The binder, an antibody Fv, covers a largely helical surface of the TnpV protein from Lachnospiraceae, where hydrophobic side chains lie beside a stretch rich in glutamate.

Target sequence: MYYPDLGLSEGTGYSIGKYGRLRRKYLQEERKEEDFRLFLNGELNEHLRRVDEACEQRMEVLIEQMMGRLGVTEQLKAENQMKWVGMTNNIRNLAEEIVVEEIVYQ

Starting design: VH: QVQLQQSGAELAKPGASVNLSCKASGYESLLIRQHWVKQRPGQGLEWIGYIYPLIDLTSYNQQFKDKATLTADKSSSTAYMQLSRLTYEDSSVYYCARPARYNPSSGGALAVWGTGTTVTVSS VL: DVLMTQIPLSLPVSLGDQASISCRSSQNLLSSDGDTRLEWYLQKPGQSPKLLIYKASDRFSGVPDRFSGSGSGTDFTLKISRVEAEDLGVYYCFQDRPGRRTFGSGTKLEIK

The predicted pose of the binder on its target:
């Protein structure tokens, strides 16, 4: 807000994903000095891309682990699709809570 | 209502270790991170850390990283905190606490508290 | 670390008075998801802490409406419109930012 609007995200050609957008919002609102430093050094978009990638990789690991420990399997899906959907949604929400805490809001 | 049942008082010598437990009722407790809080006699509250019991994922206050170890037993819905290399400064009441079972709007606020476990370190 | 400063440390009141407790953080507590990561807890003598307010201003279920939280950014206030005997105890503010969770030092609400 207080530094020039340079349109950095829009001008790069790299499509920043969900977690990269959340990371940028966090930097802009809560870590302004780091946001500005990354911008001045030409490192901002690569940083956001790395955050996107780390978050997606971490999400895959957590979801697999949680599904295993809670017994969320293809057999459960076949036997009770509504329960499978509910448990899968809960697992994704929990994994996202963890990933955002561990990676995005550093 | 979910209740947190904490283990009984501990008396220990300096240099020893103690293991405190916190049992949650209800299977949904595996989906909810569980926090630990210290309170020295007549003093304020200090956040120690939390654990996600389902996957044993922990986060610690840096001041407690070498003092406290958080674990969980999924089959018994029990979280544990081990305090190591006890000193007189570790004499405190230790609480477990966690978000409500279902209250996503509260943002993780500590709605449910145990009654506390008193640890006394004395020679 | 995020420092949480509470003022006053001790607040003597008469029953029926309005009470006001201040909490200041060294960092902005507004999260990028739009929620302010500030909570208020009451610990009555001999009891565990109990949640009163979350997100700076939202009353937890069962908390009387004489309790209200306000503030944003770094400055927060808990007000009790008419102090009752069951309100006596120590009030803590708490910030819940990732990686750095911190209680304030506490404000003891007591009878004059």
């Amino acid at each position: 807000m207080y530094y020039p609007d340079l349109g950095l995200s829009e001008g790069t050609g790299y499509s920043i994903g969900k977690y990269g957008r959340l990371r940028r919002k966090y930097l802009q609102e809560e870590r302004k000095e780091e946001d500005f430093r990354l911008f001045l050094n030409g490192e901002l978009n690569e940083h956001l891309r790395r955050v996107d990638e780390a978050c997606e990789q971490r999400m895959e690991v957590l979801i697999e682990q949680m599904m295993g420990r809670l017994g969320v399997t293809e057999q459960l899906k076949a036997e009770n699709q509504m329960k499978w959907v509910g448990m899968t949604n809960n697992i994704r929400n929990l994994a996202e809570e963890i990933v955002v805490e561990e990676i995005v809001y550093q | 209502q979910v209740q947190l049942q904490q283990s009984g008082a501990e008396l220990a010598k300096p240099g020893a270790s103690v293991n405190l437990s916190c049992k949650a009722s209800g299977y949904e407790s595996l989906l909810i991170r569980q926090h630990w809080v210290k309170q020295r006699p007549g003093q304020g509250l200090e956040w120690i850390g939390y654990i996600y019991p389902l996957i044993d994922l922990t986060s610690y206050n840096q001041q407690f990283k070498d003092k406290a170890t958080l674990t969980a037993d999924k089959s018994s819905s029990t979280a544990y905190m081990q305090l190591s290399r006890l000193t007189y400064e570790d004499s405190s009441v230790y609480y477990c606490a966690r978000p409500a079972r279902y209250n996503p709007s509260s943002g993780g606020a500590l709605a449910v508290w145990g009654t506390g476990t008193t640890v006394t370190v004395s020679s | 670390d995020v420092l949480m400063t509470q003022i006053p440390l001790s607040l003597p009141v008469s029953l029926g008075d309005q009470a006001s407790i201040s909490c200041r953080s060294s960092q902005n507590l507004l999260s990028s998801d739009g929620d302010t990561r500030l909570e208020w807890y009451l610990q009555k003598p001999g009891q565990s802490p109990k949640l009163l307010i979350y997100k700076a201003s939202d009353r937890f279920s069962g908390v009387p409406d004489r309790f209200s939280g306000s503030g944003s950014g770094t400055d927060f206030t808990l007000k009790i419109s008419r102090v009752e005997a069951e309100d006596l105890g120590v009030y803590y503010c708490f910030q819940d930012r990732p990686g750095r969770r911190t209680f304030g030092s506490g404000t003891k609400l007591e009878i004059k």

All structures and changes in binding described here are computational predictions, unconfirmed by measurement. Binder residues are marked HC (heavy chain) or LC (light chain), and unmarked residues belong to the target. Numbering runs sequentially along each chain. Every mutant is made from the best design so far and compared with it.

## Mutant 1

Problem: What happens when HC R33→M is made in CDR-H1?

Solution: The mutation is predicted to be severely damaging. HC R33 forms salt bridges with E97 and E101, whereas the mutant cannot be placed on the target with confidence. Methionine is long but uncharged, so the arginine's positive charge probably anchors the binder to these glutamates. The starting design stays.

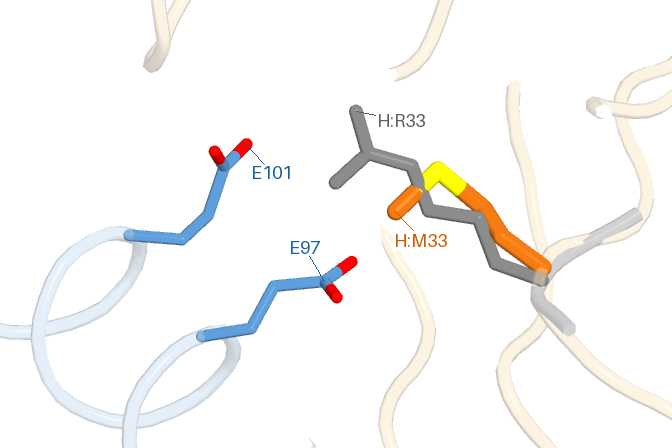
HC R33→M near target E97 and E101, overlaid on the earlier pose, with the old side chain gray, the new one orange and target residues blue. Throughout, dashed lines are the polar contacts of just the one model drawn; the description keeps to bonds found in a majority of the models.

## Mutant 2

Problem: How does HC Y102→F in CDR-H3 affect binding?

Solution: Predicted affinity increases. The tyrosine has no lasting contact with the target, but the phenylalanine rests against N90, N93 and L94. Without its hydroxyl, the ring is probably easier to bury beside the leucine. The mutation is carried forward.

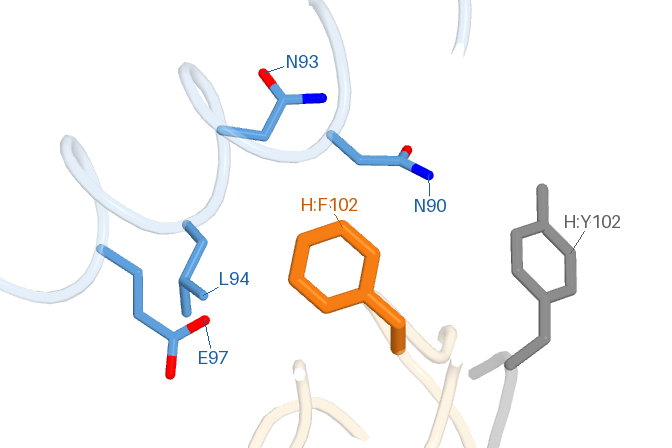
HC Y102→F with target N90, N93, L94 and E97, the old binder overlaid on the new pose.

## Mutant 3

Problem: What follows from pairing HC Y52→I in CDR-H2 with LC P98→Y in CDR-L3?

Solution: The pair is predicted to be helpful. HC I52 keeps the hydrophobic contact with L94 and I98 but gives up the tyrosine's hydrogen bond to E97. LC P98 lies against E101 and Y105, while the larger LC Y98 meets Y26, E30 and Y105 and hydrogen-bonds to E29.

The wider reach may outweigh the losses, which include a salt bridge from HC D56 to R69, but neither mutation is tested alone. Both are kept.

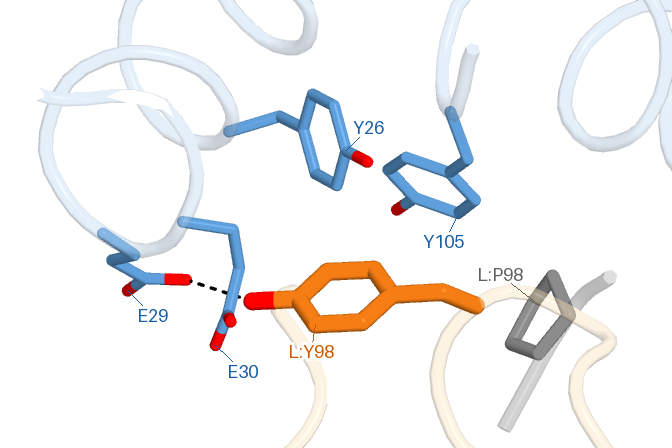
LC P98→Y with target Y26, E29, E30 and Y105, the old binder overlaid on the new pose.

## Mutant 4

Problem: What is the effect of HC Q34→N in CDR-H1, HC R101→G in CDR-H3 and LC G99→K in CDR-L3?

Solution: Together they are expected to reduce affinity. Neither HC position engages the target before or after. The LC glycine only brushes E101, and the lysine only brushes E101 and E102. Meanwhile, LC R97 loses its salt bridge to E29, and LC Y98 loses its contacts with Y26 and E29. These indirect losses may explain the decline, though no single mutation can be blamed. The set is dropped.

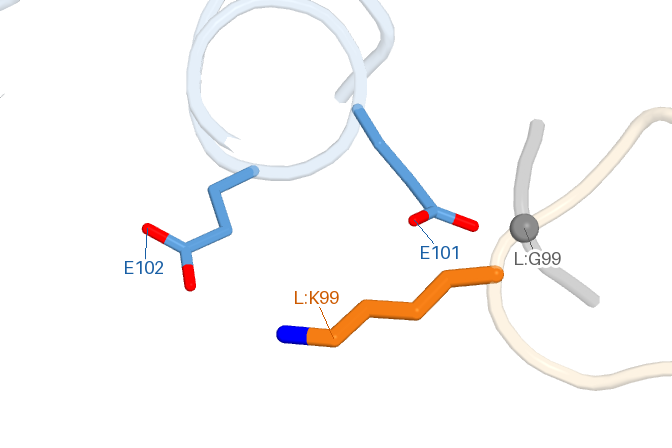
LC G99→K with target E101 and E102, the old binder overlaid on the new pose.

## Mutant 5

Problem: How does the design fare with HC R101→G and HC P104→E in CDR-H3, LC S31→Y in CDR-L1 and LC G99→K in CDR-L3?

Solution: This combination is predicted to be advantageous. The HC positions stay clear of the target. LC Y31 reaches V100 and Y105, where serine makes no stable contact, and LC K99 now lies along E101 and E102, forming a salt bridge with the latter. LC N28 also gains a backbone hydrogen bond with E30, although contacts with E29 are again lost.

Two of these mutations also appear in mutant 4, so their companions evidently matter. All four are carried forward.

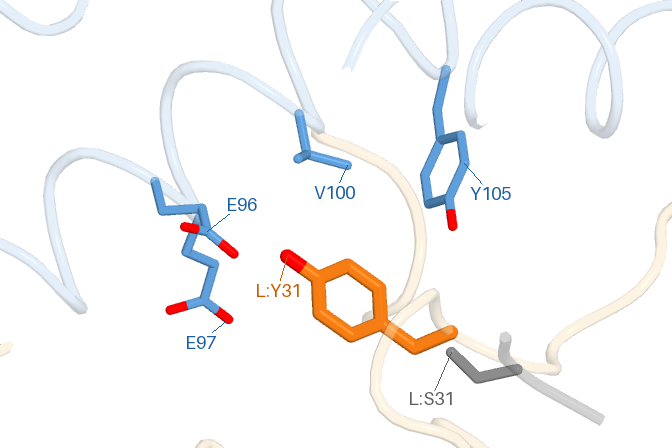
LC S31→Y with target E96, E97, V100 and Y105.

## Mutant 6

Problem: What results from HC E28→D in CDR-H1, HC L54→I in CDR-H2, HC N103→D in CDR-H3 and LC L30→M in CDR-L1?

Solution: Predicted affinity decreases sharply. The mutated sites explain little. HC I54 keeps the leucine's contacts with M66, R69 and L70, the new aspartates lose only glancing contacts with N90, and LC residue 30 grazes E30 instead of Y105.

Elsewhere, HC Y50 loses its hydrogen bond to E101, HC F102 leaves L94, and LC Y31 leaves V100. Conservative substitutions may thus add up to unsettle several loops. None is kept.

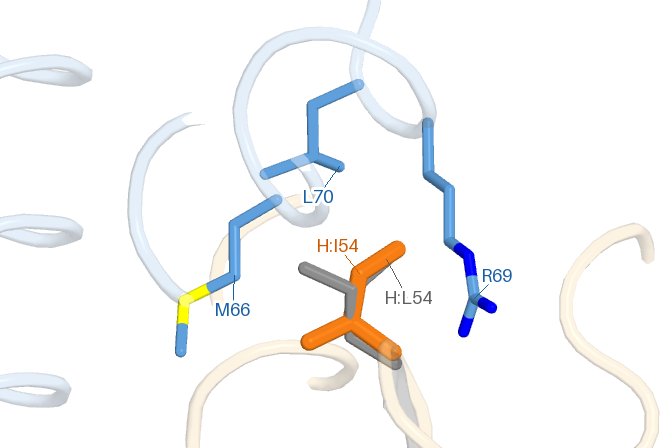
HC L54→I with target M66, R69 and L70.

## Mutant 7

Problem: What does LC K99→N in CDR-L3 do by itself?

Solution: It is predicted to be very harmful. The shorter, neutral asparagine still touches E101 but loses E102 and the salt bridge. The contacts of HC F102 with L94, LC N28 with E30 and LC Y31 with V100 also disappear. This single mutation suggests that a long, positive side chain here helps seat the wider interface. The lysine stays.

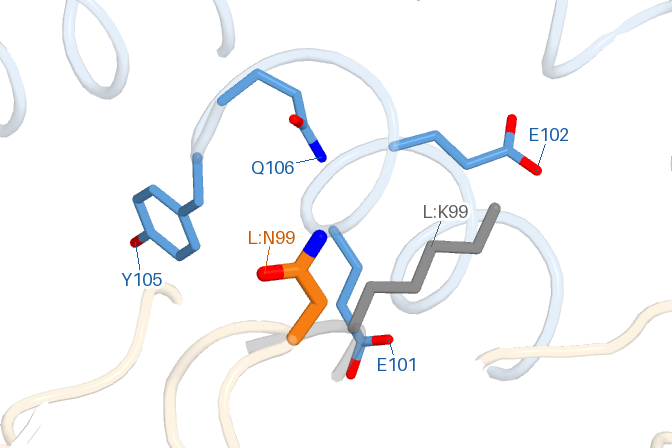
LC K99→N with target E101, E102, Y105 and Q106.

## Mutant 8

Problem: What comes of HC Q34→N in CDR-H1, HC A109→S in CDR-H3 and LC F60→Y in CDR-L2?

Solution: The set is predicted to be harmless, with no clear gain. None of these positions has a stable target contact in either form, which probably explains why modest changes there matter little. HC L31 picks up a contact with N90, but the best design so far is unchanged.

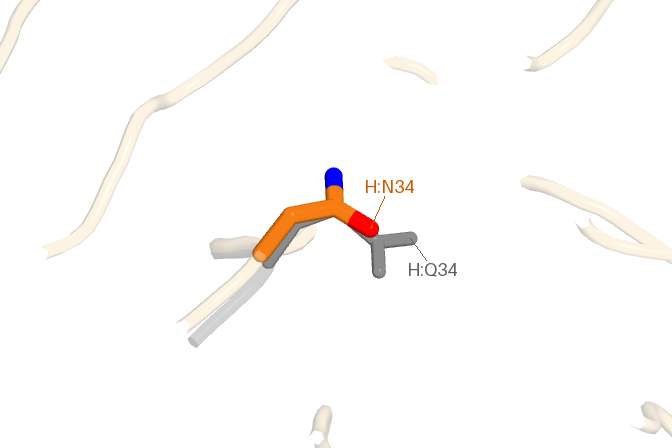
HC Q34→N, with no target residue near enough to draw.

## Mutant 9

Problem: How does binding respond to HC A109→S in CDR-H3 with LC D96→H in CDR-L3?

Solution: Predicted affinity stays about level. HC residue 109 remains off the target, and LC residue 96 only skims E101 as either aspartate or histidine. Removing a negative charge near a glutamate might seem useful, but the two are probably too loosely associated for it to count. Neither mutation is adopted.

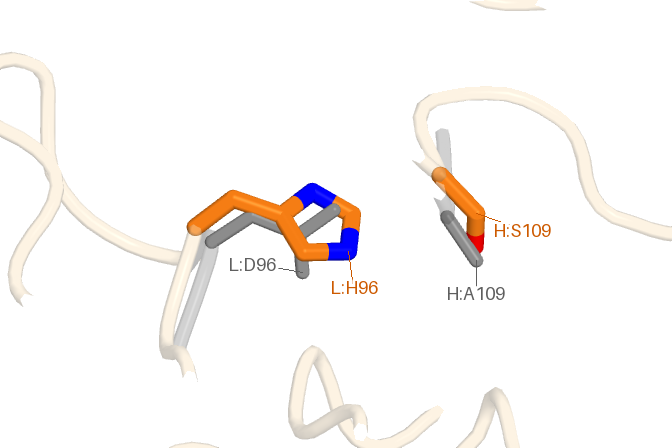
LC D96→H and HC A109→S, with no target residue near enough to draw.

## Mutant 10

Problem: What happens with HC Q34→N in CDR-H1, HC A111→D in CDR-H3 and LC S32→K in CDR-L1?

Solution: The three are expected to enhance affinity. LC K32 retains the serine's contact with L22 and its backbone hydrogen bond to Y105. It also extends along E96, E97 and V100, forming a salt bridge with E96. LC Y31 leaves V100 and gains a hydrogen bond to E101, while HC Y50 loses its own.

Neither HC position touches the target, so the lysine is the likeliest contributor, though it is not tested alone. All three are carried forward.

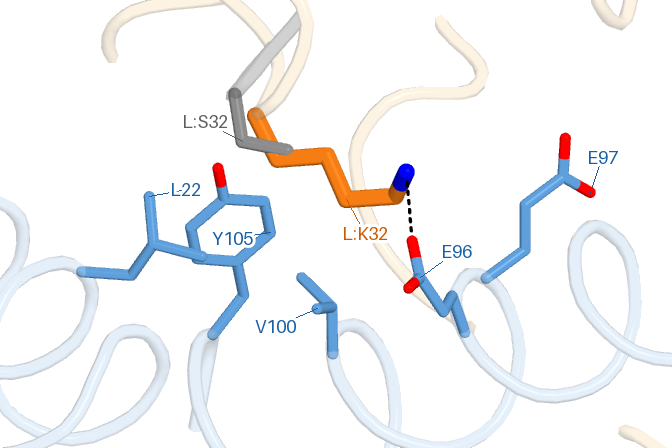
LC S32→K with target L22, E96, E97, V100 and Y105.

## Mutant 11

Problem: What is the outcome of HC L31→M in CDR-H1, HC I55→L and HC D56→N in CDR-H2, and LC L30→E in CDR-L1?

Solution: These mutations are predicted to be tolerated, without clear benefit. HC M31 keeps the leucine's contacts with L70, I91 and L94 and adds N90. HC residue 55 shifts from Q65 to M66, and HC residue 56 loses a faint contact with R69. LC E30 gains a salt bridge to K25 but sits near the like-charged E29, so attraction and repulsion may cancel. The best design so far stands.

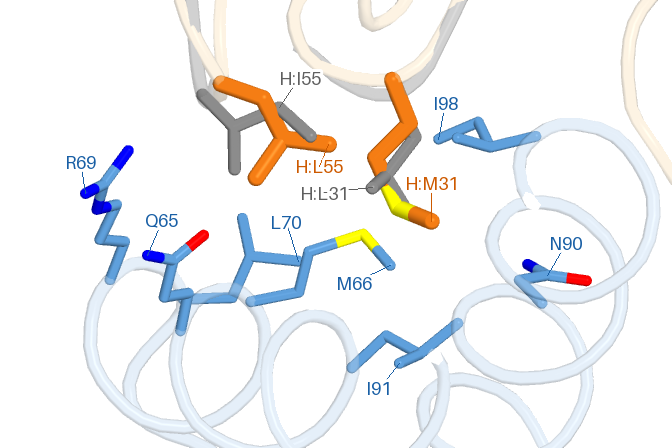
HC L31→M and HC I55→L with target Q65, M66, R69, L70, N90, I91 and I98.

## Mutant 12

Problem: What effect does HC L30→F in CDR-H1 have?

Solution: The mutation is predicted to be harmful. Leucine and phenylalanine both make only marginal contact with L70, so the larger ring adds no useful packing. The contacts do not explain the decline, and the leucine is retained.

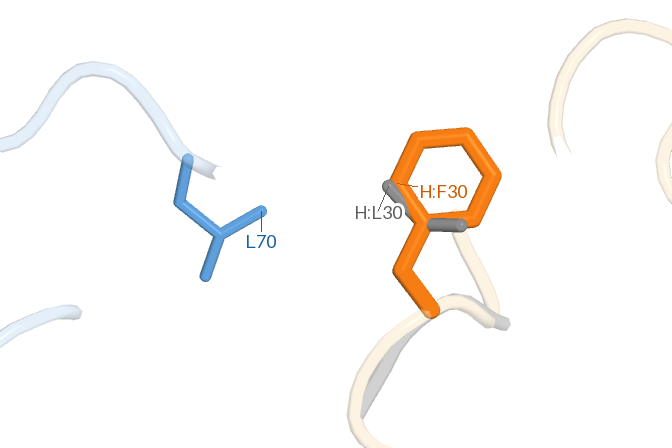
HC L30→F with target L70.

## Mutant 13

Problem: How do HC L54→E in CDR-H2 and LC D96→G in CDR-L3 change binding?

Solution: They are expected to reduce affinity greatly. HC E54 keeps the backbone hydrogen bond with R69 and still touches L70, but loses the leucine's packing against M66 and R69. A carboxylate probably suits this greasy patch poorly, even with an arginine nearby.

LC residue 96 remains peripheral, yet glycine could loosen its loop, and LC Y31 loses its hydrogen bond to E101. Either mutation may contribute, and both are dropped.

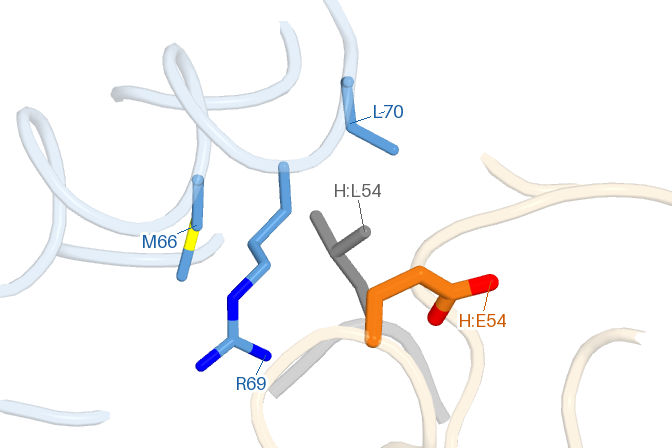
HC L54→E with target M66, R69 and L70.

## Mutant 14

Problem: What follows from HC Y50→S and HC L57→S in CDR-H2 with LC Y31→M in CDR-L1?

Solution: Predicted affinity decreases steeply, and no reliable bound arrangement emerges. Beforehand, HC Y50 grazes E101, HC L57 leans on I98, and LC Y31 touches E97 and Y105 while hydrogen-bonding to E101. The serines remove bulk, and methionine lacks the ring and hydroxyl, so several supports probably fail together. The set is not kept.

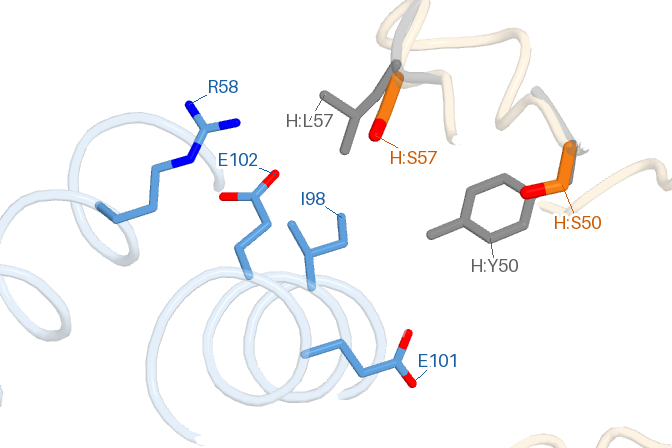
HC L57→S and HC Y50→S with target R58, I98, E101 and E102, overlaid on the earlier pose.

## The resulting design

Mutant 10 is the best design overall, with a confidently modelled interface and far higher predicted affinity than the start. It carries HC Q34→N, HC Y52→I, HC R101→G, HC Y102→F, HC P104→E and HC A111→D, along with LC S31→Y, LC S32→K, LC P98→Y and LC G99→K.

Final sequence: VH: QVQLQQSGAELAKPGASVNLSCKASGYESLLIRNHWVKQRPGQGLEWIGYIIPLIDLTSYNQQFKDKATLTADKSSSTAYMQLSRLTYEDSSVYYCARPAGFNESSGGALDVWGTGTTVTVSS VL: DVLMTQIPLSLPVSLGDQASISCRSSQNLLYKDGDTRLEWYLQKPGQSPKLLIYKASDRFSGVPDRFSGSGSGTDFTLKISRVEAEDLGVYYCFQDRYKRRTFGSGTKLEIK

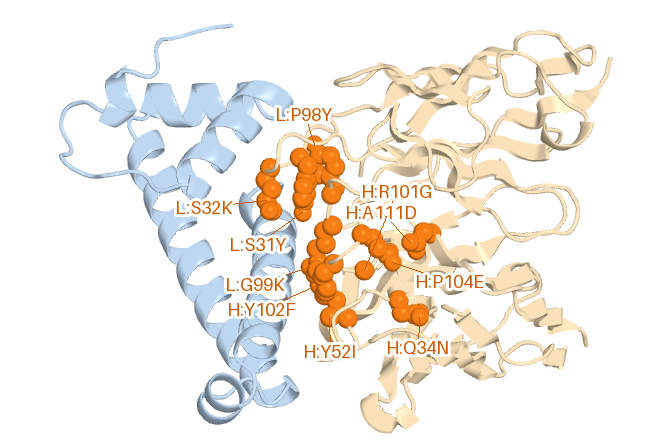
The whole final complex, with the target pale blue, the binder pale orange and side chains that differ from the start as orange spheres.

## What this target wants

The predictions favor long, positive side chains facing the glutamates from E96 to E102. Single mutations support HC R33 and LC K99 most directly, although the final model shows the latter touching E101 and E102 without a salt bridge. LC K32 pairs with E96, LC R37 with E97, and LC R101 with E101.

They also favor hydrophobic cover for M66, L70, I91, L94 and I98, supplied by aliphatic residues at HC 31, 52, 54 and 57 and by phenylalanine over tyrosine at HC 102. Tyrosines at LC 31 and 98 suit the surface around Y105, though their benefit is seen only in combinations.

The models argue against neutralizing HC R33 or LC K99 and against phenylalanine at HC 30. Less directly, they caution against charged or small polar residues at the hydrophobic contacts, and against assuming that several conservative mutations are safe together.